The target is the ribosomal processing cysteine protease Prp from the endosymbiont GvMRE of Glomus versiforme, possibly a single domain of the full protein. The binder, an antibody Fv, addresses a site made of a helix and the neighbouring strands. Nothing here was measured: all structures and effects on binding are model predictions.

Target sequence: MIKVFYRLHENKKQFKYIKIQGHANSAPKGKDLVCAGISAIVNGVINFLQENYAEFCQISVLPAEIIINCSASNNKNLQLCLQMFFFQLKNVALSYPQYFQFFEKSGNLGNF

Starting Fv: VH: QVQLQQSGAELVKPGASVKLSCKASGYISPTLFFNWVRQRPEQGLEWIGWILPSRGITQYNEKFKGKATLTTDTSSSTAYMQLSRLTSEDSAVYFCARSDFTLLLDYWGQGTLVTVSA VL: DIVMTQSPATLSVTPGDRVSLSCRASQSVEGTLHWYQQKSHESPRLLIKYDDERVSGIPSRFSGSGSGSDFTLSINSVEPEDVGVYYCQNSDPLLFTFGAGTKLELK

Modelled complex:
Amino acid sequence: MIKVFYRLHENKKQFKYIKIQGHANSAPKGKDLVCAGISAIVNGVINFLQENYAEFCQISVLPAEIIINCSASNNKNLQLCLQMFFFQLKNVALSYPQYFQFFEKSGNLGNF
Amino acid sequence: QVQLQQSGAELVKPGASVKLSCKASGYISPTLFFNWVRQRPEQGLEWIGWILPSRGITQYNEKFKGKATLTTDTSSSTAYMQLSRLTSEDSAVYFCARSDFTLLLDYWGQGTLVTVSA
Amino acid sequence: DIVMTQSPATLSVTPGDRVSLSCRASQSVEGTLHWYQQKSHESPRLLIKYDDERVSGIPSRFSGSGSGSDFTLSINSVEPEDVGVYYCQNSDPLLFTFGAGTKLELK
């Protein structure tokens, strides 16, 4: 199961943060196409944000957990990148909805 | 502002099939899931399954596999549930409910009463 | 399969009472536990999402708490309009179930 937690700014369009946890387990290890697709999307975004937007967001990478915290910034180009990233996640989920769950939270993100 | 309008009550004989409908209005999204929930007289809620119309993907409660078949007509924003080989145990109110990828059942139709009587 | 166990089955109350409704999952369902209210002759209504987050427009007397396998819906001062049945529900796409419900009624 891949869980996507996110919190929006008051305008309901821009992200304060995105957290991704878990594994799809759609096939045996090494052949899980859902996990491979998500890993490609996530690694690409992380590398791009670290190279171009490090001053606007804090990125935490742990085993089976990634957090992008941009609650202190509303940079328009960063937000466009995050919107594209979220769209890519949803697009994979449209094909494999059984392996994803999304959580739009308005409270303290430490309580996930 | 999403509204779900369900088809009217059905009175059917044992062994027959019935097709229930649920039409969405006021909101259109490719990420809309239609869920179906059964409530037998004086009983709780039972999730039957969902359908994602944009991809035609379904998931069923194992209890309802072979009993319920979920389909959609995307041009009319309408979901359908066919119940087959009806018995008196299938007499219930059937709700449709909307969700998105959060799978929260945040909008419900009014329910359709199905009565199976000899 | 996850079994959702609600207790008590029926709770008789007086307006102004503080009440707690229990929901226990047979497996951990962290972040995927929701509460619904169904009044007589009505469709269910979402009250609490994601274990403890009150849905917009739901009165502040309703609150959710708990984690893992043990969850509680609290009403800190019951109103007459709160009469109905309360269901907990797991939204995990692989383990999708409702509890049997707790009926809240006036004495």
């Amino acid at each position: 199961m891949i869980k996507v937690f996110y919190r929006l700014h008051e305008n309901k369009k821009q992200f304060k943060y995105i957290k991704i946890q878990g594994h799809a387990n759609s096939a045996p290890k090494g052949k899980d196409l859902v996990c491979a697709g998500i890993s490609a999307i996530v690694n690409g975004v992380i590398n791009f944000l670290q190279e171009n937007y490090a001053e606007f967001c804090q990125i935490s990478v742990l085993p089976a957990e990634i957090i992008i915290n941009c609650s202190a910034s509303n940079n328009k180009n960063l937000q466009l990148c995050l919107q594209m990233f979220f769209f890519q996640l949803k697009n994979v989920a449209l094909s494999y909805p059984q392996y994803f769950q999304f959580f739009e939270k308005s409270g303290n993100l430490g309580n996930f | 502002q999403v509204q779900l309008q369900q088809s009217g009550a059905e009175l059917v004989k044992p062994g027959a099939s019935v097709k229930l409908s649920c039409k969405a209005s006021g909101y259109i999204s490719p990420t809309l899931f239609f869920n179906w929930v059964r409530q037998r007289p004086e009983q709780g809620l039972e999730w039957i399954g969902w359908i994602l119309p944009s991809r035609g993907i379904t998931q069923y409660n194992e209890k309802f596999k072979g009993k319920a078949t979920l389909t959609t007509d995307t041009s009319s924003s309408t979901a359908y549930m066919q119940l087959s080989r009806l018995t008196s145990e299938d007499s219930a109110v059937y709700f449709c409910a909307r969700s998105d990828f959060t799978l929260l059942l945040d909008y419900w139709g009014q329910g359709t009463l199905v009565t199976v009587s000899a | 399969d996850i079994v959702m166990t609600q207790s008590p089955a029926t709770l008789s109350v007086t307006p102004g009472d503080r009440v707690s409704l229990s929901c226990r999952a047979s497996q951990s369902v962290e972040g995927t536990l929701h509460w619904y209210q169904q009044k007589s002759h009505e469709s269910p209504r979402l009250l609490i999402k994601y274990d403890d987050e009150r849905v917009s427009g739901i009165p502040s007397r309703f609150s959710g708490s708990g984690s893992g396998s043990d969850f509680t819906l609290s009403i800190n001062s019951v109103e007459p309009e709160d009469v109905g049945v309360y269901y907990c529900q797991n939204s995990d796409p692989l383990l999708f179930t409702f509890g049997a419900g707790t009926k809240l009624e006036l004495k």

Residues are numbered sequentially along each chain, not by an antibody scheme. H: and L: mark the heavy and light chains, and unprefixed residues belong to the target. Initially, CDR-H2 lies against helical Leu94, Ser95 and Pro97, CDR-H3 reaches from that helix to Phe102 on a strand, and the light chain covers Gln101, Phe103 and Lys105. The starting Fv is the first running best.

Adding H:F101L to the binder should make binding much tighter. In CDR-H3, H:Phe101 rests on Ala93, Leu94, Pro97 and Phe102, whereas leucine gives up Pro97 and reaches Lys90. Nearby, H:Thr31 meets Leu94 and L:Leu94 meets Gln98, although H:Phe33 leaves Pro97 and the L:Ser91 backbone loses its hydrogen bond to Gln101. A smaller, branched hydrophobe probably fits between helix and strand better than a flat ring. The substitution is carried forward.

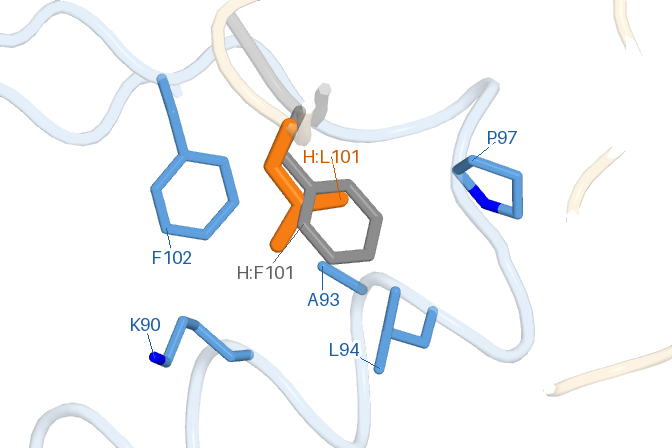
H:F101L among Lys90, Ala93, Leu94, Pro97 and Phe102, with the old side chain gray, the new one orange and target residues blue. These views use one predicted model apiece and draw its polar contacts as dashes; some don't hold up in repeat predictions, and the text doesn't count them.

Once H:T102P and L:E30S are introduced, the predicted interaction weakens sharply. H:Thr102 in CDR-H3 leans on Phe102, while L:Glu30 in CDR-L1 only grazes Lys3. The variant cannot be placed reliably on the target, so its contacts are unknown. Proline may distort CDR-H3, but the two effects cannot be separated, and both substitutions are dropped.

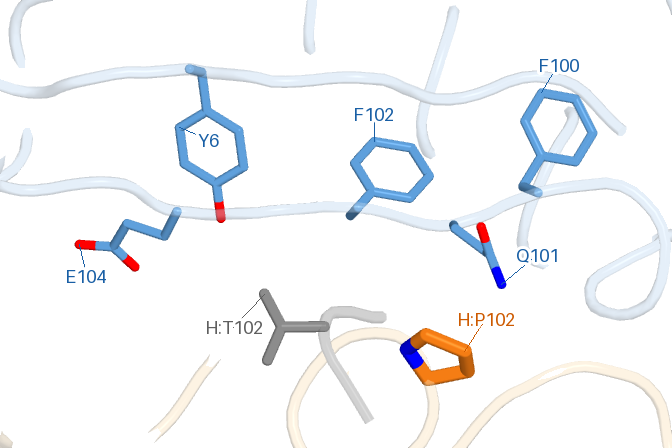
H:T102P, overlaid on the earlier pose, near Phe100, Gln101, Phe102 and Glu104.

The binder with H:R55V and H:L101Y is predicted to fall far below the running best. H:Arg55 in CDR-H2 hydrogen-bonds to Asn91 and Ser95 and lies along Leu94. Valine cannot form those bonds, and tyrosine returns a ring to the space between helix and strand. No dependable pose emerges to show which matters more, and neither is kept.

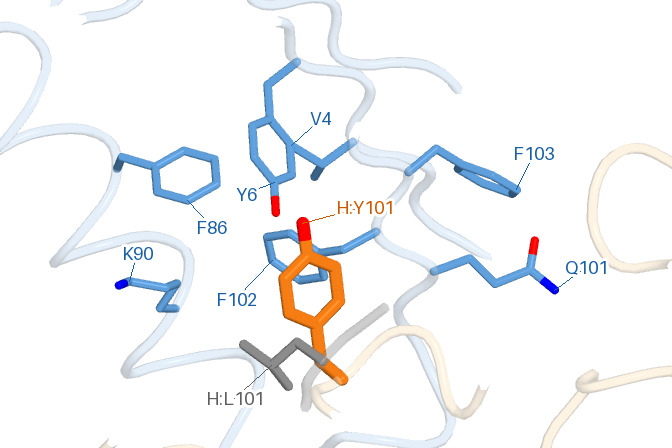
H:L101Y, overlaid on the earlier pose, near Phe86, Lys90 and Phe102.

Adding H:R55Y should make binding much weaker. Tyrosine still covers Leu94 but forms neither of the arginine's hydrogen bonds to Asn91 and Ser95. This stretch of helix appears to need a long, flexible donor as well as nonpolar contact, and arginine stays.

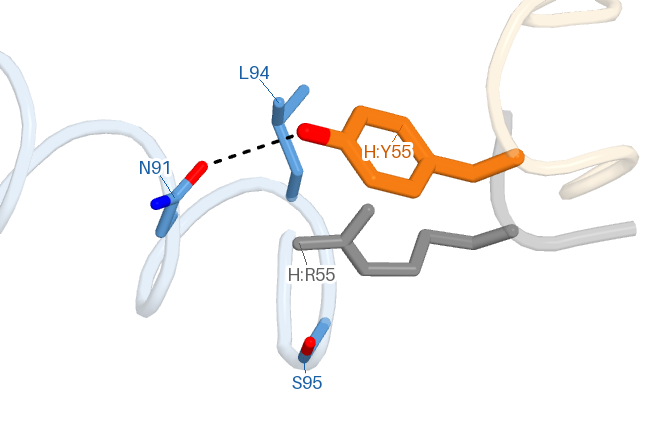
H:R55Y beside Asn91, Leu94 and Ser95.

Once H:P30A and H:S54P are introduced, the modelled interaction weakens greatly. H:Pro30 in CDR-H1 and H:Ser54 in CDR-H2 only brush Leu94, and their replacements make no lasting contact. However, H:Arg55 loses Leu94 and its bond to Ser95, H:Leu101 leaves Ala93, and H:Asp100 approaches the like-charged Glu104. Removing a proline from one loop and adding one to another may reshape both, and the pair is rejected.

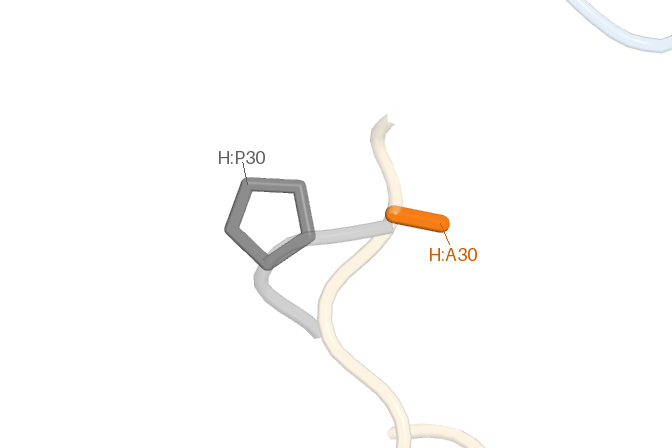
H:P30A, with the old binder overlaid on the new pose and no target residue close enough to draw.

The binder with H:L52I is expected to roughly match the running best. In CDR-H2, isoleucine keeps the leucine's contact with Leu94 and adds Pro97, while L:Leu94 slips off Gln98. Either aliphatic isomer seems to suit this nonpolar patch, and leucine is retained.

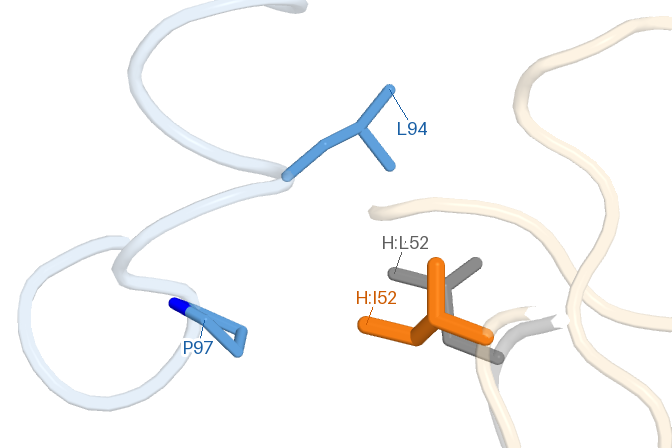
H:L52I against Leu94 and Pro97.

Adding L:G31E should leave binding about the same. L:Gly31 in CDR-L1 scarcely reaches Phe103, whereas glutamate lies against that ring and forms a salt bridge with Lys105. These contacts look favorable and do not explain the lack of gain. The running best is unchanged.

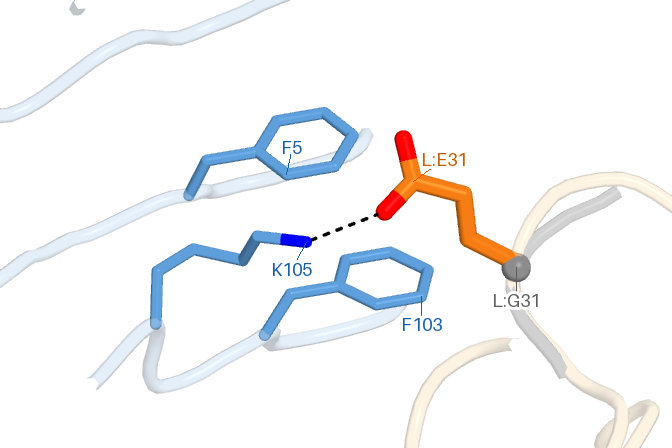
L:G31E near Phe5, Phe103 and Lys105.

Once H:S54Y is introduced, the predicted interaction weakens. The serine's marginal contact with Leu94 gives way to an equally marginal one between tyrosine and Asn91, and H:Arg55 lifts off Leu94. The ring seems to unsettle its neighbour while offering little in return, so serine stays.

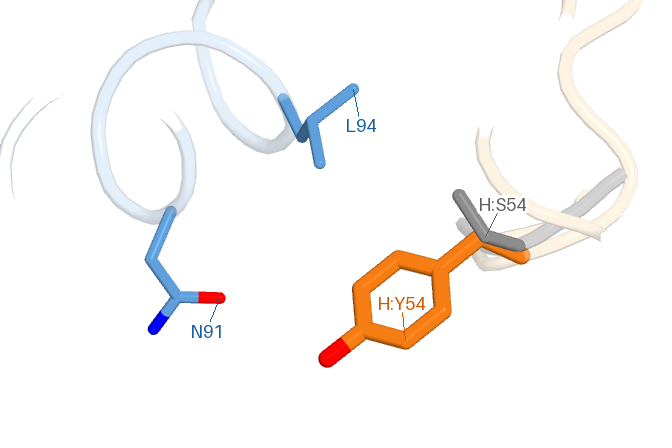
H:S54Y near Asn91 and Leu94.

The binder with H:T102V and L:P93L is predicted to underperform the running best by a wide margin. H:Thr102 contacts Phe102, and L:Pro93 in CDR-L3 skims Met1, Pro97, Gln98, Phe100 and Gln101. The variant has no trustworthy pose. Valine removes a hydroxyl, and leucine adds bulk while freeing the loop backbone, so either could be responsible. Both are discarded.

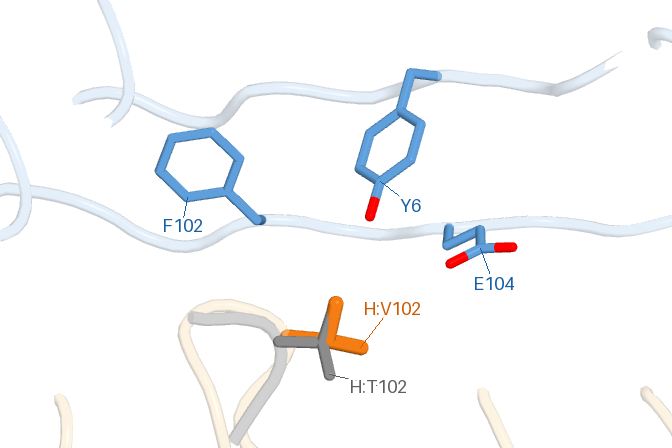
H:T102V near Tyr6, Phe102 and Glu104.

Adding L:S91A and L:L94Q should make binding tighter. In CDR-L3, L:Ser91 has no steady contact, but L:Ala91 restores the backbone hydrogen bond to Gln101. L:Gln94 lies against Gln98 as leucine does, and also bonds to its backbone. Meanwhile H:Phe33 regains Pro97, H:Leu103 meets Gln101, and the H:Leu101 backbone hydrogen-bonds with that of Phe102. The Fv seems to seat more closely along the strand, though neither substitution can be credited alone. Both enter the running best.

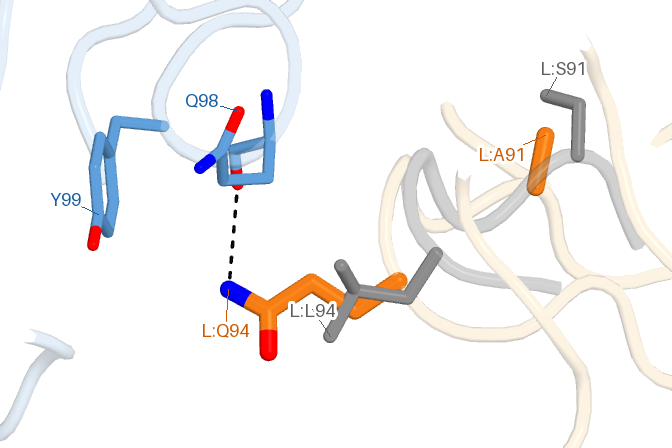
L:L94Q and L:S91A, shown with Gln98 and Tyr99.

Once H:S29D is introduced, the computed interaction persists essentially unaltered. Neither serine nor aspartate at this CDR-H1 position stays in touch with the target, so the added charge presumably has no partner. It is not adopted.

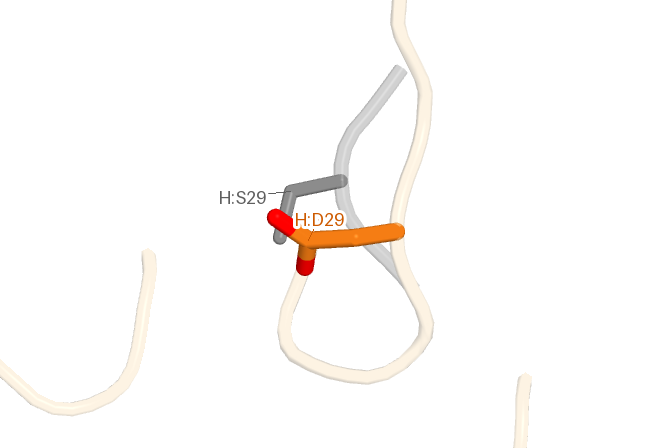
H:S29D, with no target residue close enough to draw.

The binder with L:G31E, now made alongside the two CDR-L3 substitutions, is predicted to outbind the running best. Glutamate again turns a glancing contact with Phe103 into a full one and pairs with Lys105, but this time it also reaches Phe5. Its methylenes suit the aromatic patch and its carboxylate suits the lysine. The difference from the earlier step suggests that the benefit depends on how CDR-L3 seats the light chain. The substitution is carried forward.

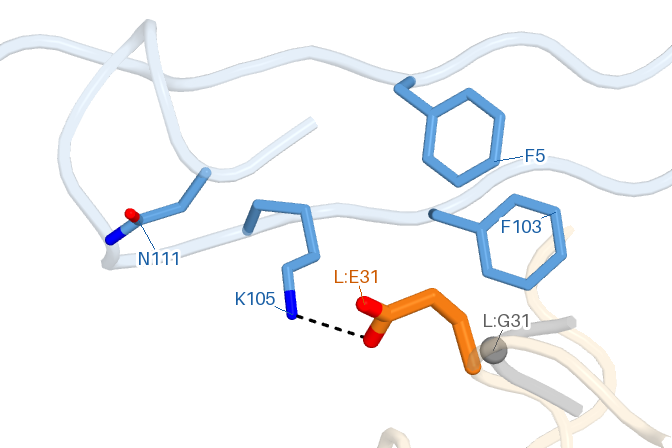
L:G31E among Phe5, Phe103, Lys105 and Asn111.

Adding L:E31P should make binding weaker. Proline keeps Phe103 and picks up Phe112, but loses Phe5 and the salt bridge to Lys105. Although L:Asp52 now pairs with that lysine, this apparently cannot replace the glutamate's combined reach and charge. Glutamate remains.

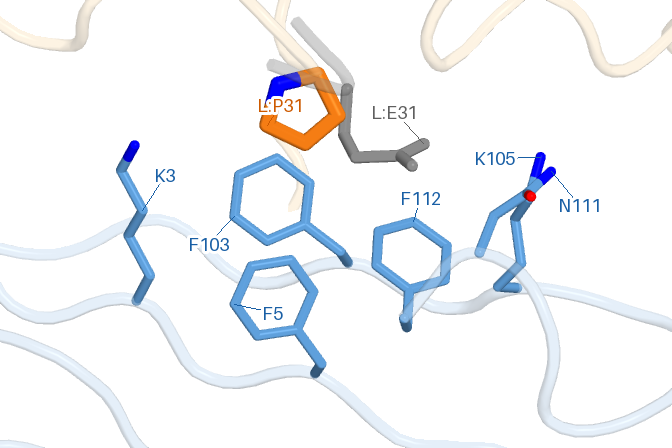
L:E31P near Phe5, Phe103, Lys105 and Phe112.

Once H:T102M is introduced, the predicted interaction weakens. Methionine keeps the threonine's contact with Phe102 and extends to Glu104. In CDR-L2, however, L:Tyr50 no longer lies against Glu104, and L:Glu53 loses its bond to the Ser106 backbone. The longer side chain may crowd the light chain away from the end of the strand, and threonine stays.

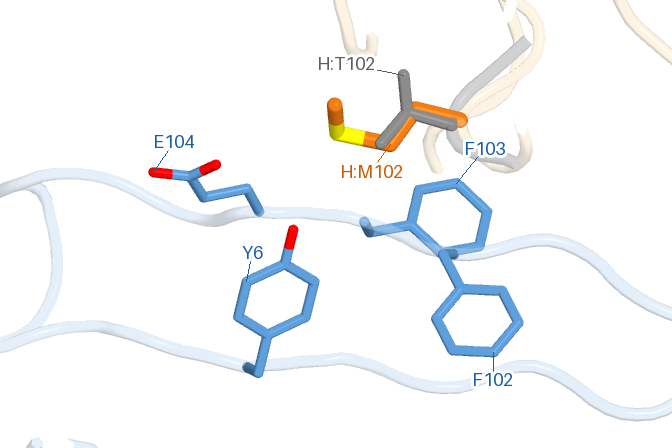
H:T102M near Tyr6, Phe102, Phe103 and Glu104.

The binder with H:R55S and H:L101E is expected to underperform the running best. Serine hardly reaches Leu94 and lacks the arginine's bond to Ser95. Glutamate forms a salt bridge with Lys90 and preserves both the packing and the backbone bond with Phe102, but abandons Ala93 and Leu94. H:Leu52 gains Pro97. The new contacts seem not to repay the combined loss along the helix, and the pair is dropped.

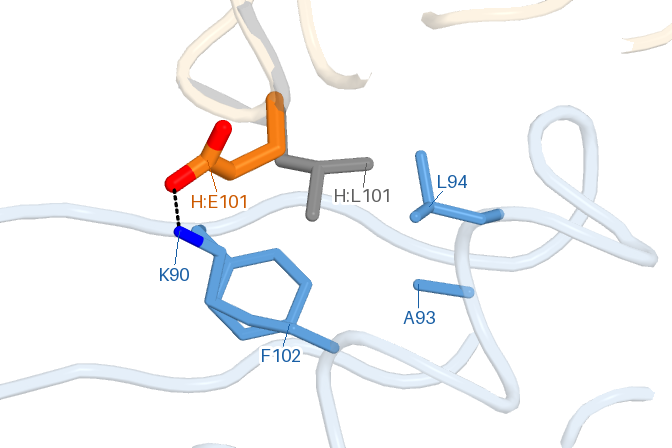
H:L101E among Lys90, Ala93, Leu94 and Phe102.

Adding H:L103G should make binding weaker. H:Leu103 in CDR-H3 rests on Gln101, and glycine leaves that contact empty. A new salt bridge from L:Glu30 to Lys3 and closer contact between L:Pro93 and Gln101 do not appear to compensate. Glycine may also loosen the loop, and leucine is retained.

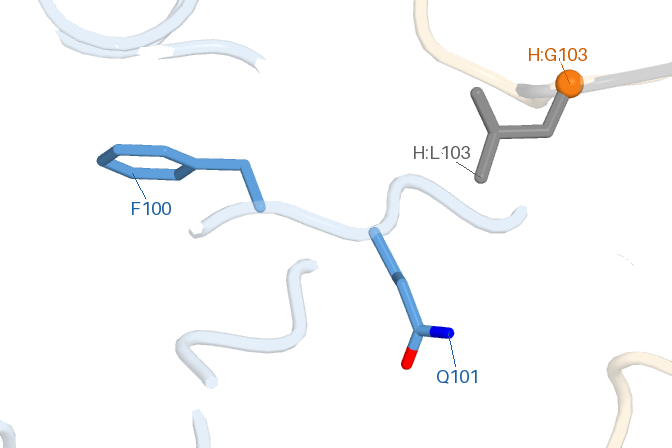
H:L103G near Phe100 and Gln101.

Once H:L101Y is introduced on its own, the modelled interaction weakens. Tyrosine keeps Lys90 and Phe102 and reaches Phe86, but loses Ala93, Leu94 and the backbone bond to Phe102, while H:Leu103 leaves Gln101. As with the original phenylalanine, a ring seems to fit this space less well than leucine, which stays.

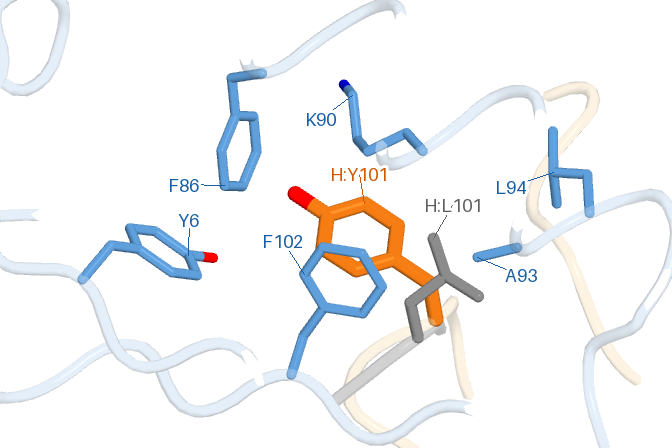
H:L101Y among Phe86, Lys90, Ala93, Leu94 and Phe102.

The best design overall carries H:F101L, L:G31E, L:S91A and L:L94Q. It is predicted to bind far better than the starting Fv, and its interface is modelled with confidence.

Final Fv: VH: QVQLQQSGAELVKPGASVKLSCKASGYISPTLFFNWVRQRPEQGLEWIGWILPSRGITQYNEKFKGKATLTTDTSSSTAYMQLSRLTSEDSAVYFCARSDLTLLLDYWGQGTLVTVSA VL: DIVMTQSPATLSVTPGDRVSLSCRASQSVEETLHWYQQKSHESPRLLIKYDDERVSGIPSRFSGSGSGSDFTLSINSVEPEDVGVYYCQNADPQLFTFGAGTKLELK

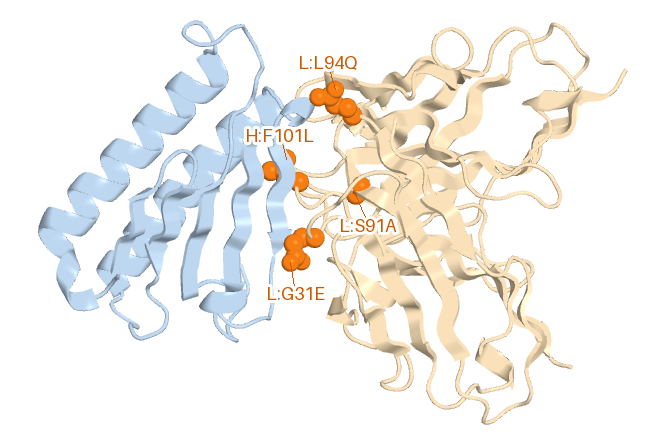
The final complex, with the target pale blue, the binder pale orange and side chains that differ from the start as orange spheres.

Against this target, the predictions favor a binder that holds the helix and the adjacent strand together. At the center, they prefer leucine at H:101, which spans Lys90, Ala93, Leu94 and Phe102, flanked by compact H:Thr102 on Phe102 and H:Leu103 on Gln101. On the helix, they favor arginine at H:55, bonding to Ser95, and either leucine or isoleucine at H:52, while H:Phe33, H:Trp50 and H:Ile57 cover Pro97. In the light chain, they favor L:Ala91 with L:Gln94, for hydrogen bonds to Gln101 and Gln98, and in that setting glutamate at L:31, which lies on Phe5 and Phe103 and joins L:Glu53 in pairing with Lys105.

The predictions disfavor rings at H:101, tyrosine at H:54 or H:55, methionine at H:102, glycine at H:103 and proline at L:31. Adding or removing prolines in the other loops also fares poorly, though it is seen only in paired substitutions. A new contact or salt bridge is not expected to help if it costs the existing packing and hydrogen bonds along the helix or strand.